Client: The target is a peptidase S26 domain-containing protein from Alphaproteobacteria.

Its sequence is: MSDPVVIPLSAVASQTVLVPLSSQSIQLDIAQLATGLFMNITLNGTLVMAGVLCQDRTWIVRKSYFGLPGDLVFVDTMGTDDPDYSGLGKRYLLYYQEGQNV

My starting antibody Fv is: VH: EVQLVQSGAEVKKPGSSVKVSCKASGGTFSLASVSWVRQAPGQGLEWMGGIFPFLGTTNYAQKFQGRVTITADESTSTAYMELSSLRSEDTAVYYCARRGVITGGKLKDSWGQGTLVTVSS VL: NFMLTQPHSVSESPGKTVTISCTRSSGSDKIRSVYWYQQRPGSAPTTVIYRRLPGYSGVPDRFSGSIDSSSNSASLTISGLKTEDEADYYCQSHHRSSSRFVFGGGTKLTVL

Folding the sequences together gives this model.
Amino acid sequence: MSDPVVIPLSAVASQTVLVPLSSQSIQLDIAQLATGLFMNITLNGTLVMAGVLCQDRTWIVRKSYFGLPGDLVFVDTMGTDDPDYSGLGKRYLLYYQEGQNV
Amino acid sequence: EVQLVQSGAEVKKPGSSVKVSCKASGGTFSLASVSWVRQAPGQGLEWMGGIFPFLGTTNYAQKFQGRVTITADESTSTAYMELSSLRSEDTAVYYCARRGVITGGKLKDSWGQGTLVTVSS
Amino acid sequence: NFMLTQPHSVSESPGKTVTISCTRSSGSDKIRSVYWYQQRPGSAPTTVIYRRLPGYSGVPDRFSGSIDSSSNSASLTISGLKTEDEADYYCQSHHRSSSRFVFGGGTKLTVL
């Protein structure tokens, strides 16, 4: 596997990030709700996942059936807490791992 | 599956330093964290600090702040813990532990075999 | 600053069920990310539970973890007790703002 790539995020309650991953156009919508941090994933203009609860060291996509040859994971770089908006981009980093998924 | 192999036991004098190594076998650190935990004779477990080797980000227990340095070499999949200004109460077994990404609904955790450090004159 | 309080010892007969508690003493944070470790005499610890998940692929199904937010506590439950379960058990959690980890004092489980 190649080295994982960090996806830069801002420490804000709601954001949209457009990033090329594995030569795909990926849009991530990330929002803080009372019950946790949630993500929508749009691949090449098509919404493919919505309302995914983001958890520490837990793969987000877990399937390859919409054409992304990798997966996304948040890591609490200091502990084991699920990410919250105030720590995005510093304590809680979002990684893309090409080659993750069958 | 990932095994952690630690360096051998050491006998040290008060005021000196010790550096214990922890090498991953059968895998790498990848997106894992490594913690250092010690256990004095007849005592419970005490967390000393940890590192996220991919970034080198460290976090130390306040009790050890200023005396402990945790480092890692991702290319050799080896983590290190150095404890300085040793005292007799630092006599303990020192463990490393690896905490990985959840796969198949299970956390892939590993513990090293432990390294006895004896501090005596 | 907080402490994790565990009973010093518990005992139960083979085949029965035991629950080991782990109570967070203070602070504004609720107990959330709890690890449970088993340590047999003369051996390194092993991670047996993370939150409700087994810590490695060999953990028996009879080990389970739970969290009770109302009492700010976590529990390790071992059903169908076997003599091989006799060990020391530690809980661990961390201070949310500093990410510094804290172990409970440990619980000696005796299987009579």

Where is the binding site?

Consultant: VH covers a patch formed by target P4, R57, W59, V75 and Y95, while VL surrounds the acidic target loop from T77 to D84. All structures and binding changes here are computed, with no measurement to confirm them. Numbering is sequential along each chain; binder residues carry VH or VL, and the others are the target's.

Client: Does VH G100S with VL S98M make the association less stable?

Consultant: Yes, it is predicted to be less stable. VH 100 only grazes target R57 either way, and VL 98 loses a faint contact with M78. These small changes don't explain the decline.

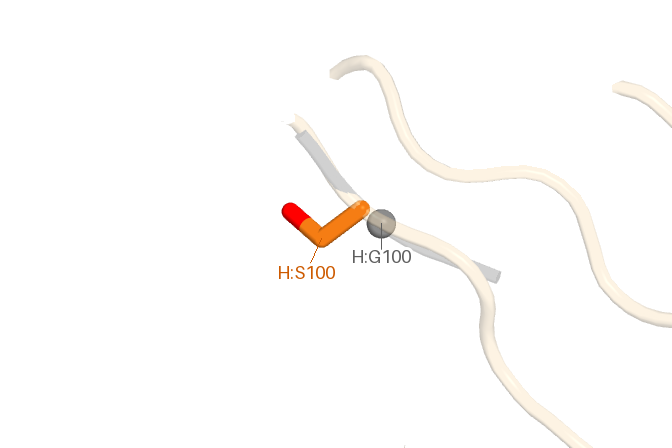
VH G100S, old side chain gray and new orange; target residues, blue in other close-ups, are too distant to appear. Each close-up shows one of several predicted models, with close polar atoms joined by dashes; the text follows the consensus of the predictions, so the two can differ.

Client: Would VH R99E with VL F101Q give a stronger or weaker binder?

Consultant: Much weaker, by prediction. Originally both residues rest against T80, and VL F101 also against G79. The variant cannot be placed reliably, but reversing a charge near an acidic loop and removing an aromatic ring are both plausible costs.

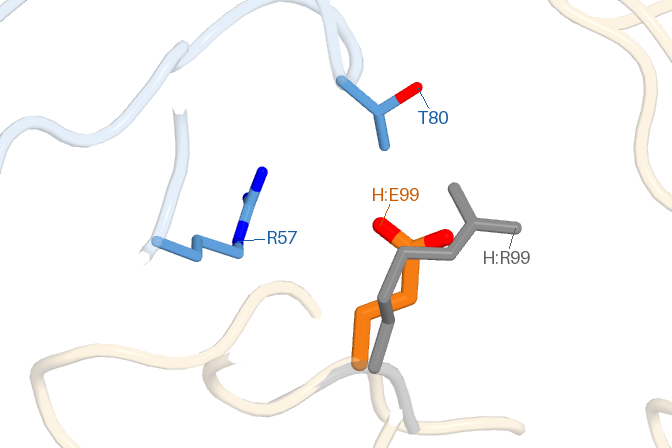
VH R99E with target R57 and T80.

Client: Does VH F54W retain, exceed or fall short of the starting binding?

Consultant: It is predicted to fall short. Both rings lie against P4 and Y95, so the extra bulk in CDR-H2 apparently buys nothing.

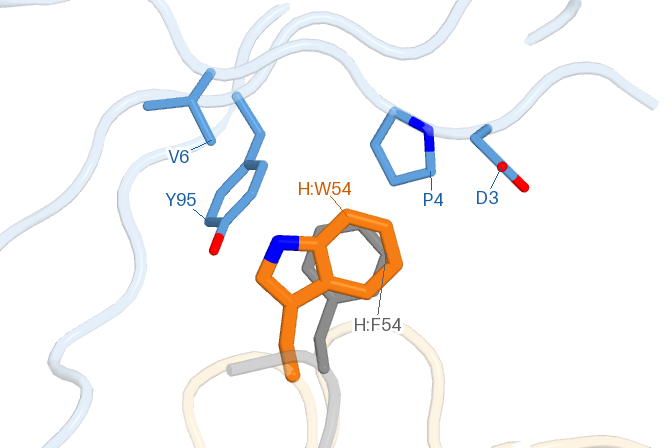
VH F54W with target P4, V6 and Y95.

Client: Would VH V101W be a step backward?

Consultant: Yes, modelled binding worsens. This CDR-H3 valine sits against target R57 and W59. Tryptophan also reaches V73 and Y95, hydrogen-bonding to the latter, but accommodating it may cost more than those contacts repay.

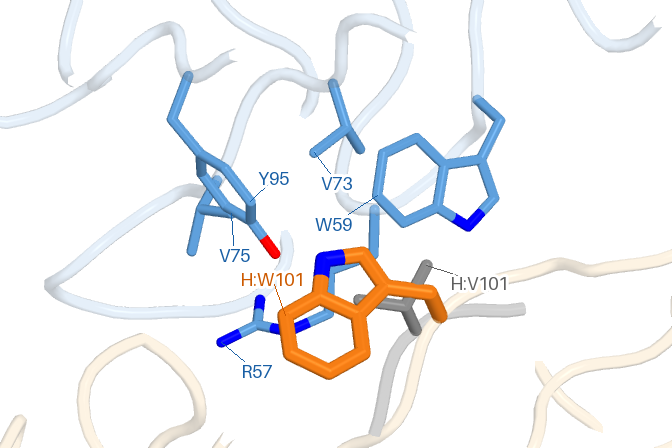
VH V101W with target R57, W59, V73 and Y95.

Client: Could VH T57R give a tighter hold?

Consultant: Yes, a tighter hold is predicted. The CDR-H2 threonine hardly reaches T77. Arginine lies along T77 and M78 and hydrogen-bonds to T77 and the K90 backbone, probably thanks to its length and polar tip. VH N59 also settles against M78. This variant becomes the template for further mutations.

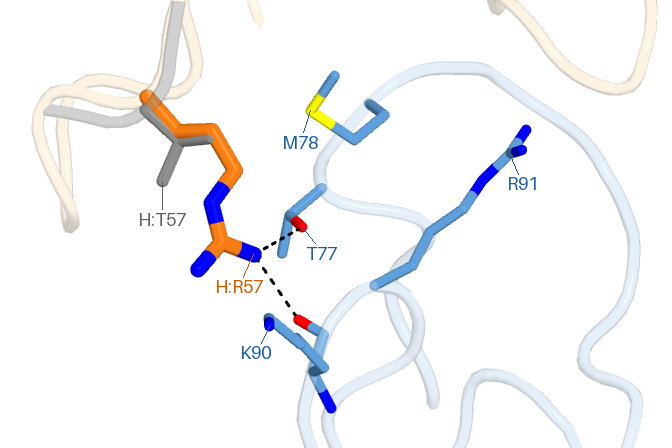
VH T57R with target T77, M78 and K90.

Client: Does the VH I102V variant hold on as well as the template?

Consultant: Yes, about as well in the model. This CDR-H3 position hydrogen-bonds to target R57 backbone to backbone, which either residue can do. The template keeps isoleucine.

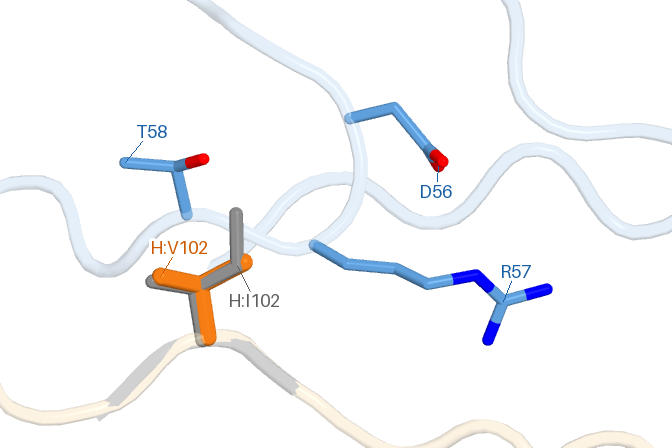
VH I102V with target D56, R57 and T58.

Client: Does VH V101L with VL S99G destabilize the association?

Consultant: No, computed stability rises, and both join the template. Leucine adds V73 to the contacts with target R57 and W59. In CDR-L3, glycine gives up serine's packing against M78 and hydrogen bond to R91, perhaps letting the loop relax. Neither mutation can be credited alone.

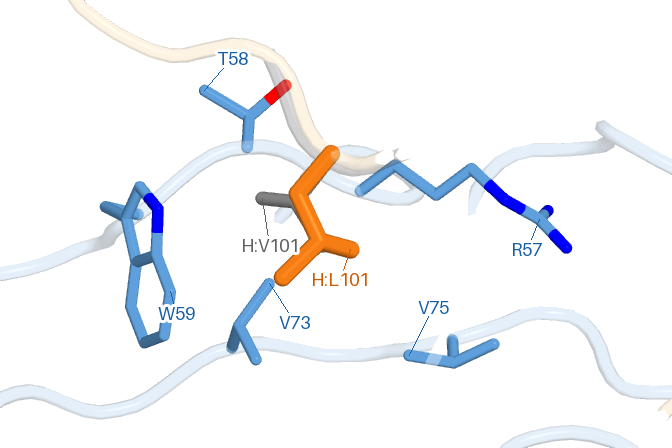
VH V101L with target R57, W59 and V73.

Client: With VH L101W, would you call the binder stronger or weaker?

Consultant: Far weaker, as predicted here. Tryptophan keeps target R57 and W59 but loses V73. VH F54 shifts from P4 to V6, and VH N59 loses a hydrogen bond to the M78 backbone, suggesting that the large ring disturbs the wider fit.

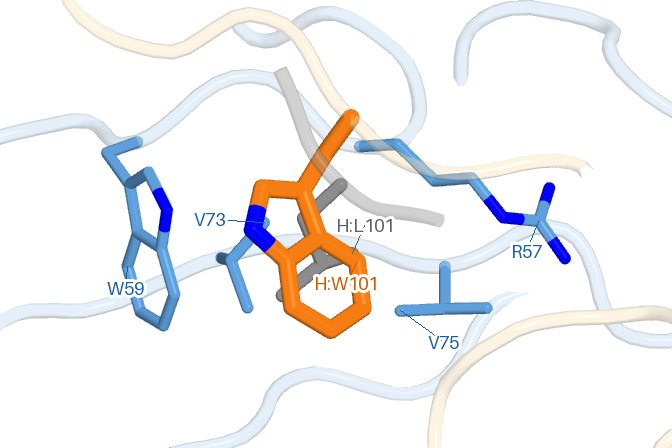
VH L101W with target R57, W59 and V73.

Client: Does VH A32D match, exceed or fall short of the template?

Consultant: It exceeds it in predicted binding and is carried forward. Neither residue at this CDR-H1 position makes a lasting target contact. VH R99 regains its contact with T80, so the benefit may be indirect.

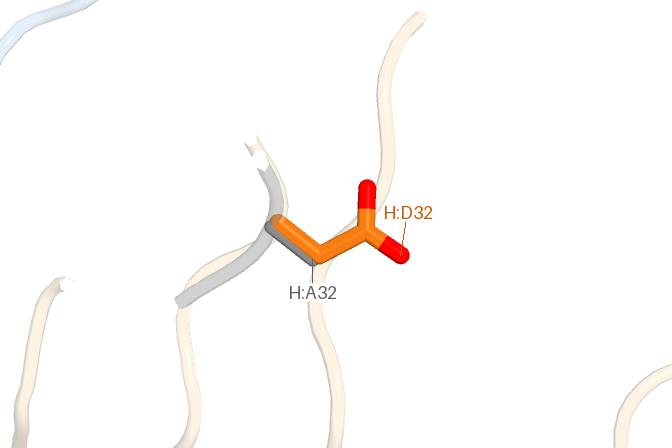
VH A32D, with no target residue near enough to draw.

Client: Would VH R57N with VH G100D be a step backward?

Consultant: Yes, expected binding worsens sharply. Asparagine hydrogen-bonds to the T77 backbone but lacks arginine's packing there and its reach to K90. Aspartate loses glycine's light touch on target R57 and may constrain CDR-H3. Either could be responsible.

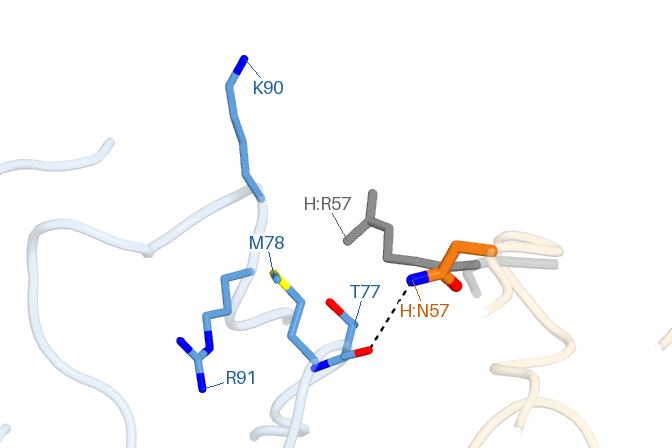
VH R57N with target T77, M78 and K90.

Client: Could VL G99W tighten the hold?

Consultant: No, the modelled hold is much looser. Glycine skims M78, G79 and R91. Tryptophan presses against M78, while VH R57 shifts its packing from T77 to M78 and VH N59 loses its bond to the M78 backbone. That suggests crowding where the two chains meet.

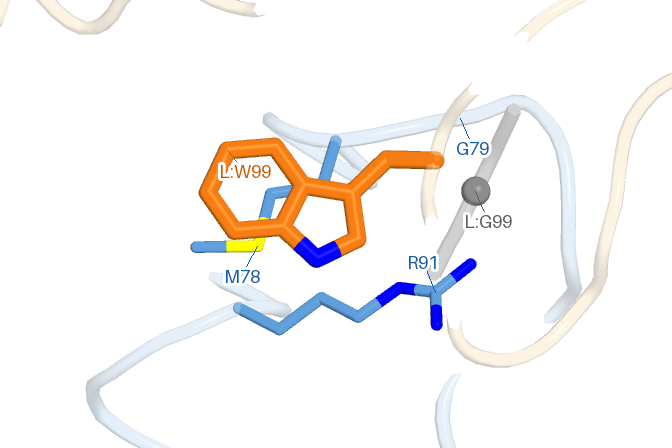
VL G99W with target M78, G79 and R91.

Client: With VH R57E and VL H94Y, does the binder hold on as well as before?

Consultant: Yes, predicted binding is comparable, and the template stays. Glutamate forfeits arginine's hydrogen bonds to T77 and K90. In CDR-L3, tyrosine bonds to T80 and D81, as histidine does, and shifts its packing toward G79. A gain may offset a loss, but the pair cannot establish that.

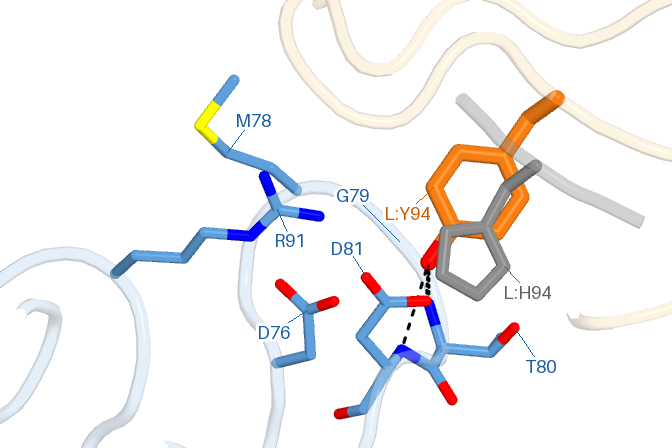
VL H94Y with target G79, T80 and D81.

Client: Does VH T103Q make the complex less stable?

Consultant: No, computed stability is about the same. This CDR-H3 position trades a glancing contact with W59 for one with Q100, so it seems peripheral. Threonine stays.

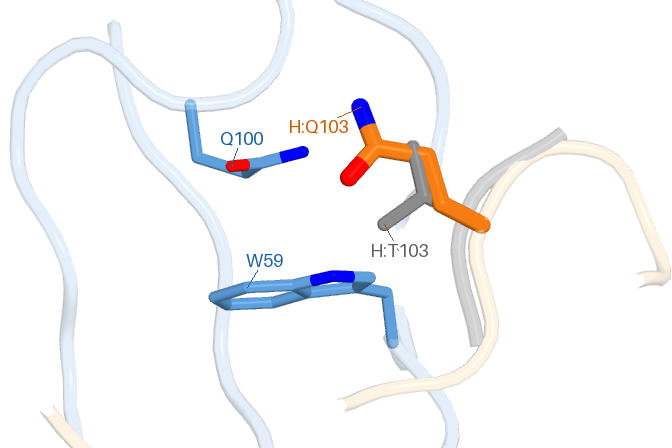
VH T103Q with target W59 and Q100.

Client: Would VH F52L with VH L101S bind more strongly or more weakly?

Consultant: More weakly, the prediction says. In CDR-H2, leucine keeps T77 but loses phenylalanine's contacts with V75 and Y95. Serine still meets target R57 and W59, even hydrogen-bonding to W59. Both mutations shrink the nonpolar surface covering this patch, a likely cost.

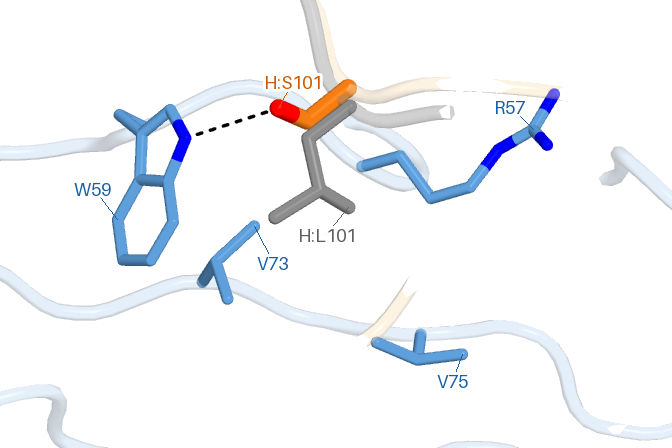
VH L101S with target R57, W59 and V73.

Client: Does VH L101V with VH I102V retain, exceed or fall short of the template's binding?

Consultant: It is predicted to exceed it, and both enter the template. Their own contacts with target R57 and W59 are unchanged. Elsewhere, VH L31 gains a backbone hydrogen bond to target R57 as VH S33 loses its bond there, and VL R32 bonds to the D82 backbone. Smaller side chains may let the Fv settle differently, though VH I102V alone is neutral in the earlier template.

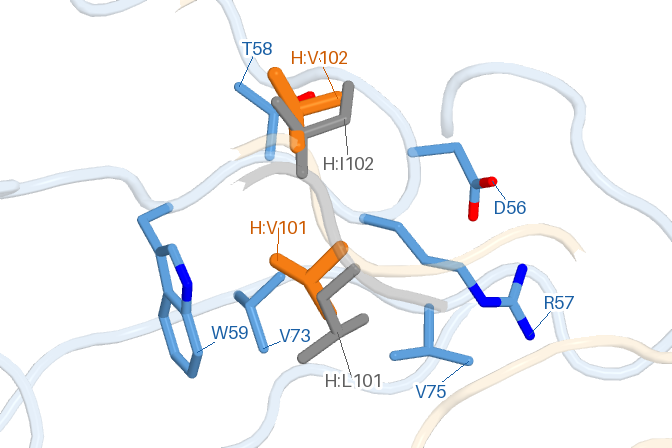
VH L101V and VH I102V with target R57, T58 and W59.

Client: Would VH L31Y with VH G100T set the binder back?

Consultant: Yes, modelled binding declines. In CDR-H1, tyrosine keeps P4 and Y95 and adds W59 and a hydrogen bond to Q97, but loses V75 and the backbone bond to target R57. Threonine, like glycine, only brushes that arginine. Every variant replacing VH G100 does worse, though always alongside another mutation.

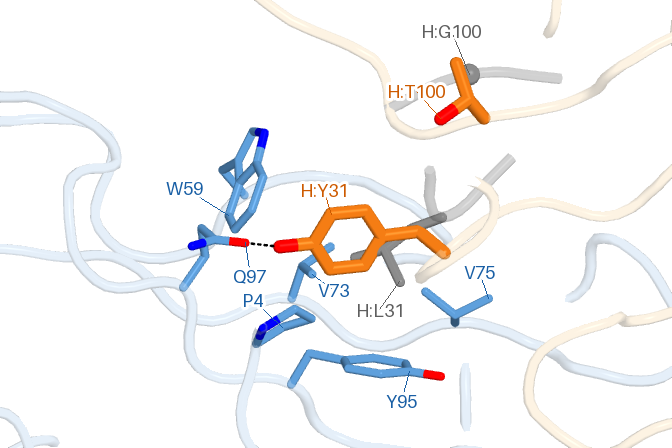
VH L31Y and VH G100T with target P4, W59, V75, Y95 and Q97.

Client: Could VL S33Y give a tighter hold?

Consultant: No, a looser one is expected. The CDR-L1 serine hydrogen-bonds to D81, whereas tyrosine bonds to and leans on both D81 and D82. However, neighboring VL R32 loses its D84 salt bridge and its bond to the D82 backbone, so the ring may displace better interactions.

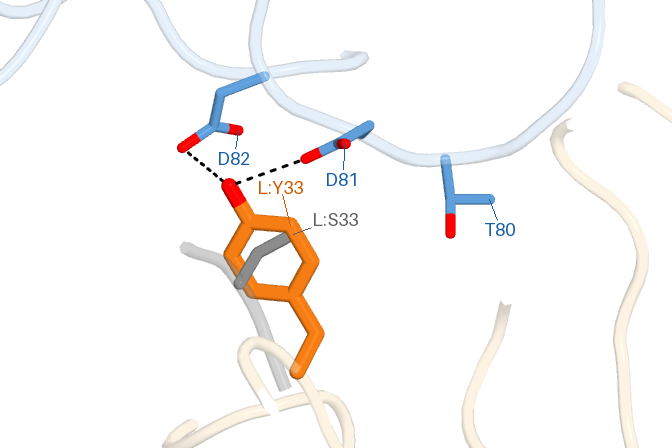
VL S33Y with target T80, D81 and D82.

Client: Which design is best overall?

Consultant: The one carrying VH A32D, VH T57R, VH I102V and VL S99G, with VH 101 back at valine. It is predicted to bind far better than the start, and its interface is modelled with confidence.

Its sequence is: VH: EVQLVQSGAEVKKPGSSVKVSCKASGGTFSLDSVSWVRQAPGQGLEWMGGIFPFLGRTNYAQKFQGRVTITADESTSTAYMELSSLRSEDTAVYYCARRGVVTGGKLKDSWGQGTLVTVSS VL: NFMLTQPHSVSESPGKTVTISCTRSSGSDKIRSVYWYQQRPGSAPTTVIYRRLPGYSGVPDRFSGSIDSSSNSASLTISGLKTEDEADYYCQSHHRSSGRFVFGGGTKLTVL

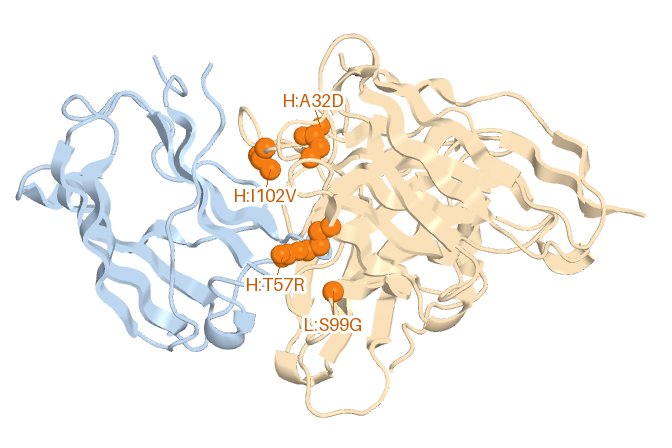
The final complex, target pale blue and binder pale orange, with side chains that differ from the start as orange spheres.

Client: What does this target want from a binder?

Consultant: The predictions favor nonpolar cover over P4, V75 and Y95, supplied by VH L31, VH F52 and VH F54. Against target R57 and W59 they favor a compact hydrophobic residue at VH 101, beside a backbone hydrogen bond from VH 102. Arginine at VH 57 reaches T77 and K90, and aspartate at VH 32 helps without steady contact.

Around the acidic loop, the favored design surrounds T80 with VH R99, VL Y35 and VL H94, and meets D81, D82 and D84 with positive charge from VL R32, VL R51 and VL R96. It keeps VL 33, VL 99 and VH 100 small.

The predictions argue against tryptophan at VH 54, VH 101 or VL 99, tyrosine at VL 33, and pairing VH R99E with VL F101Q. On this surface, a larger side chain can add contacts and still lower predicted binding.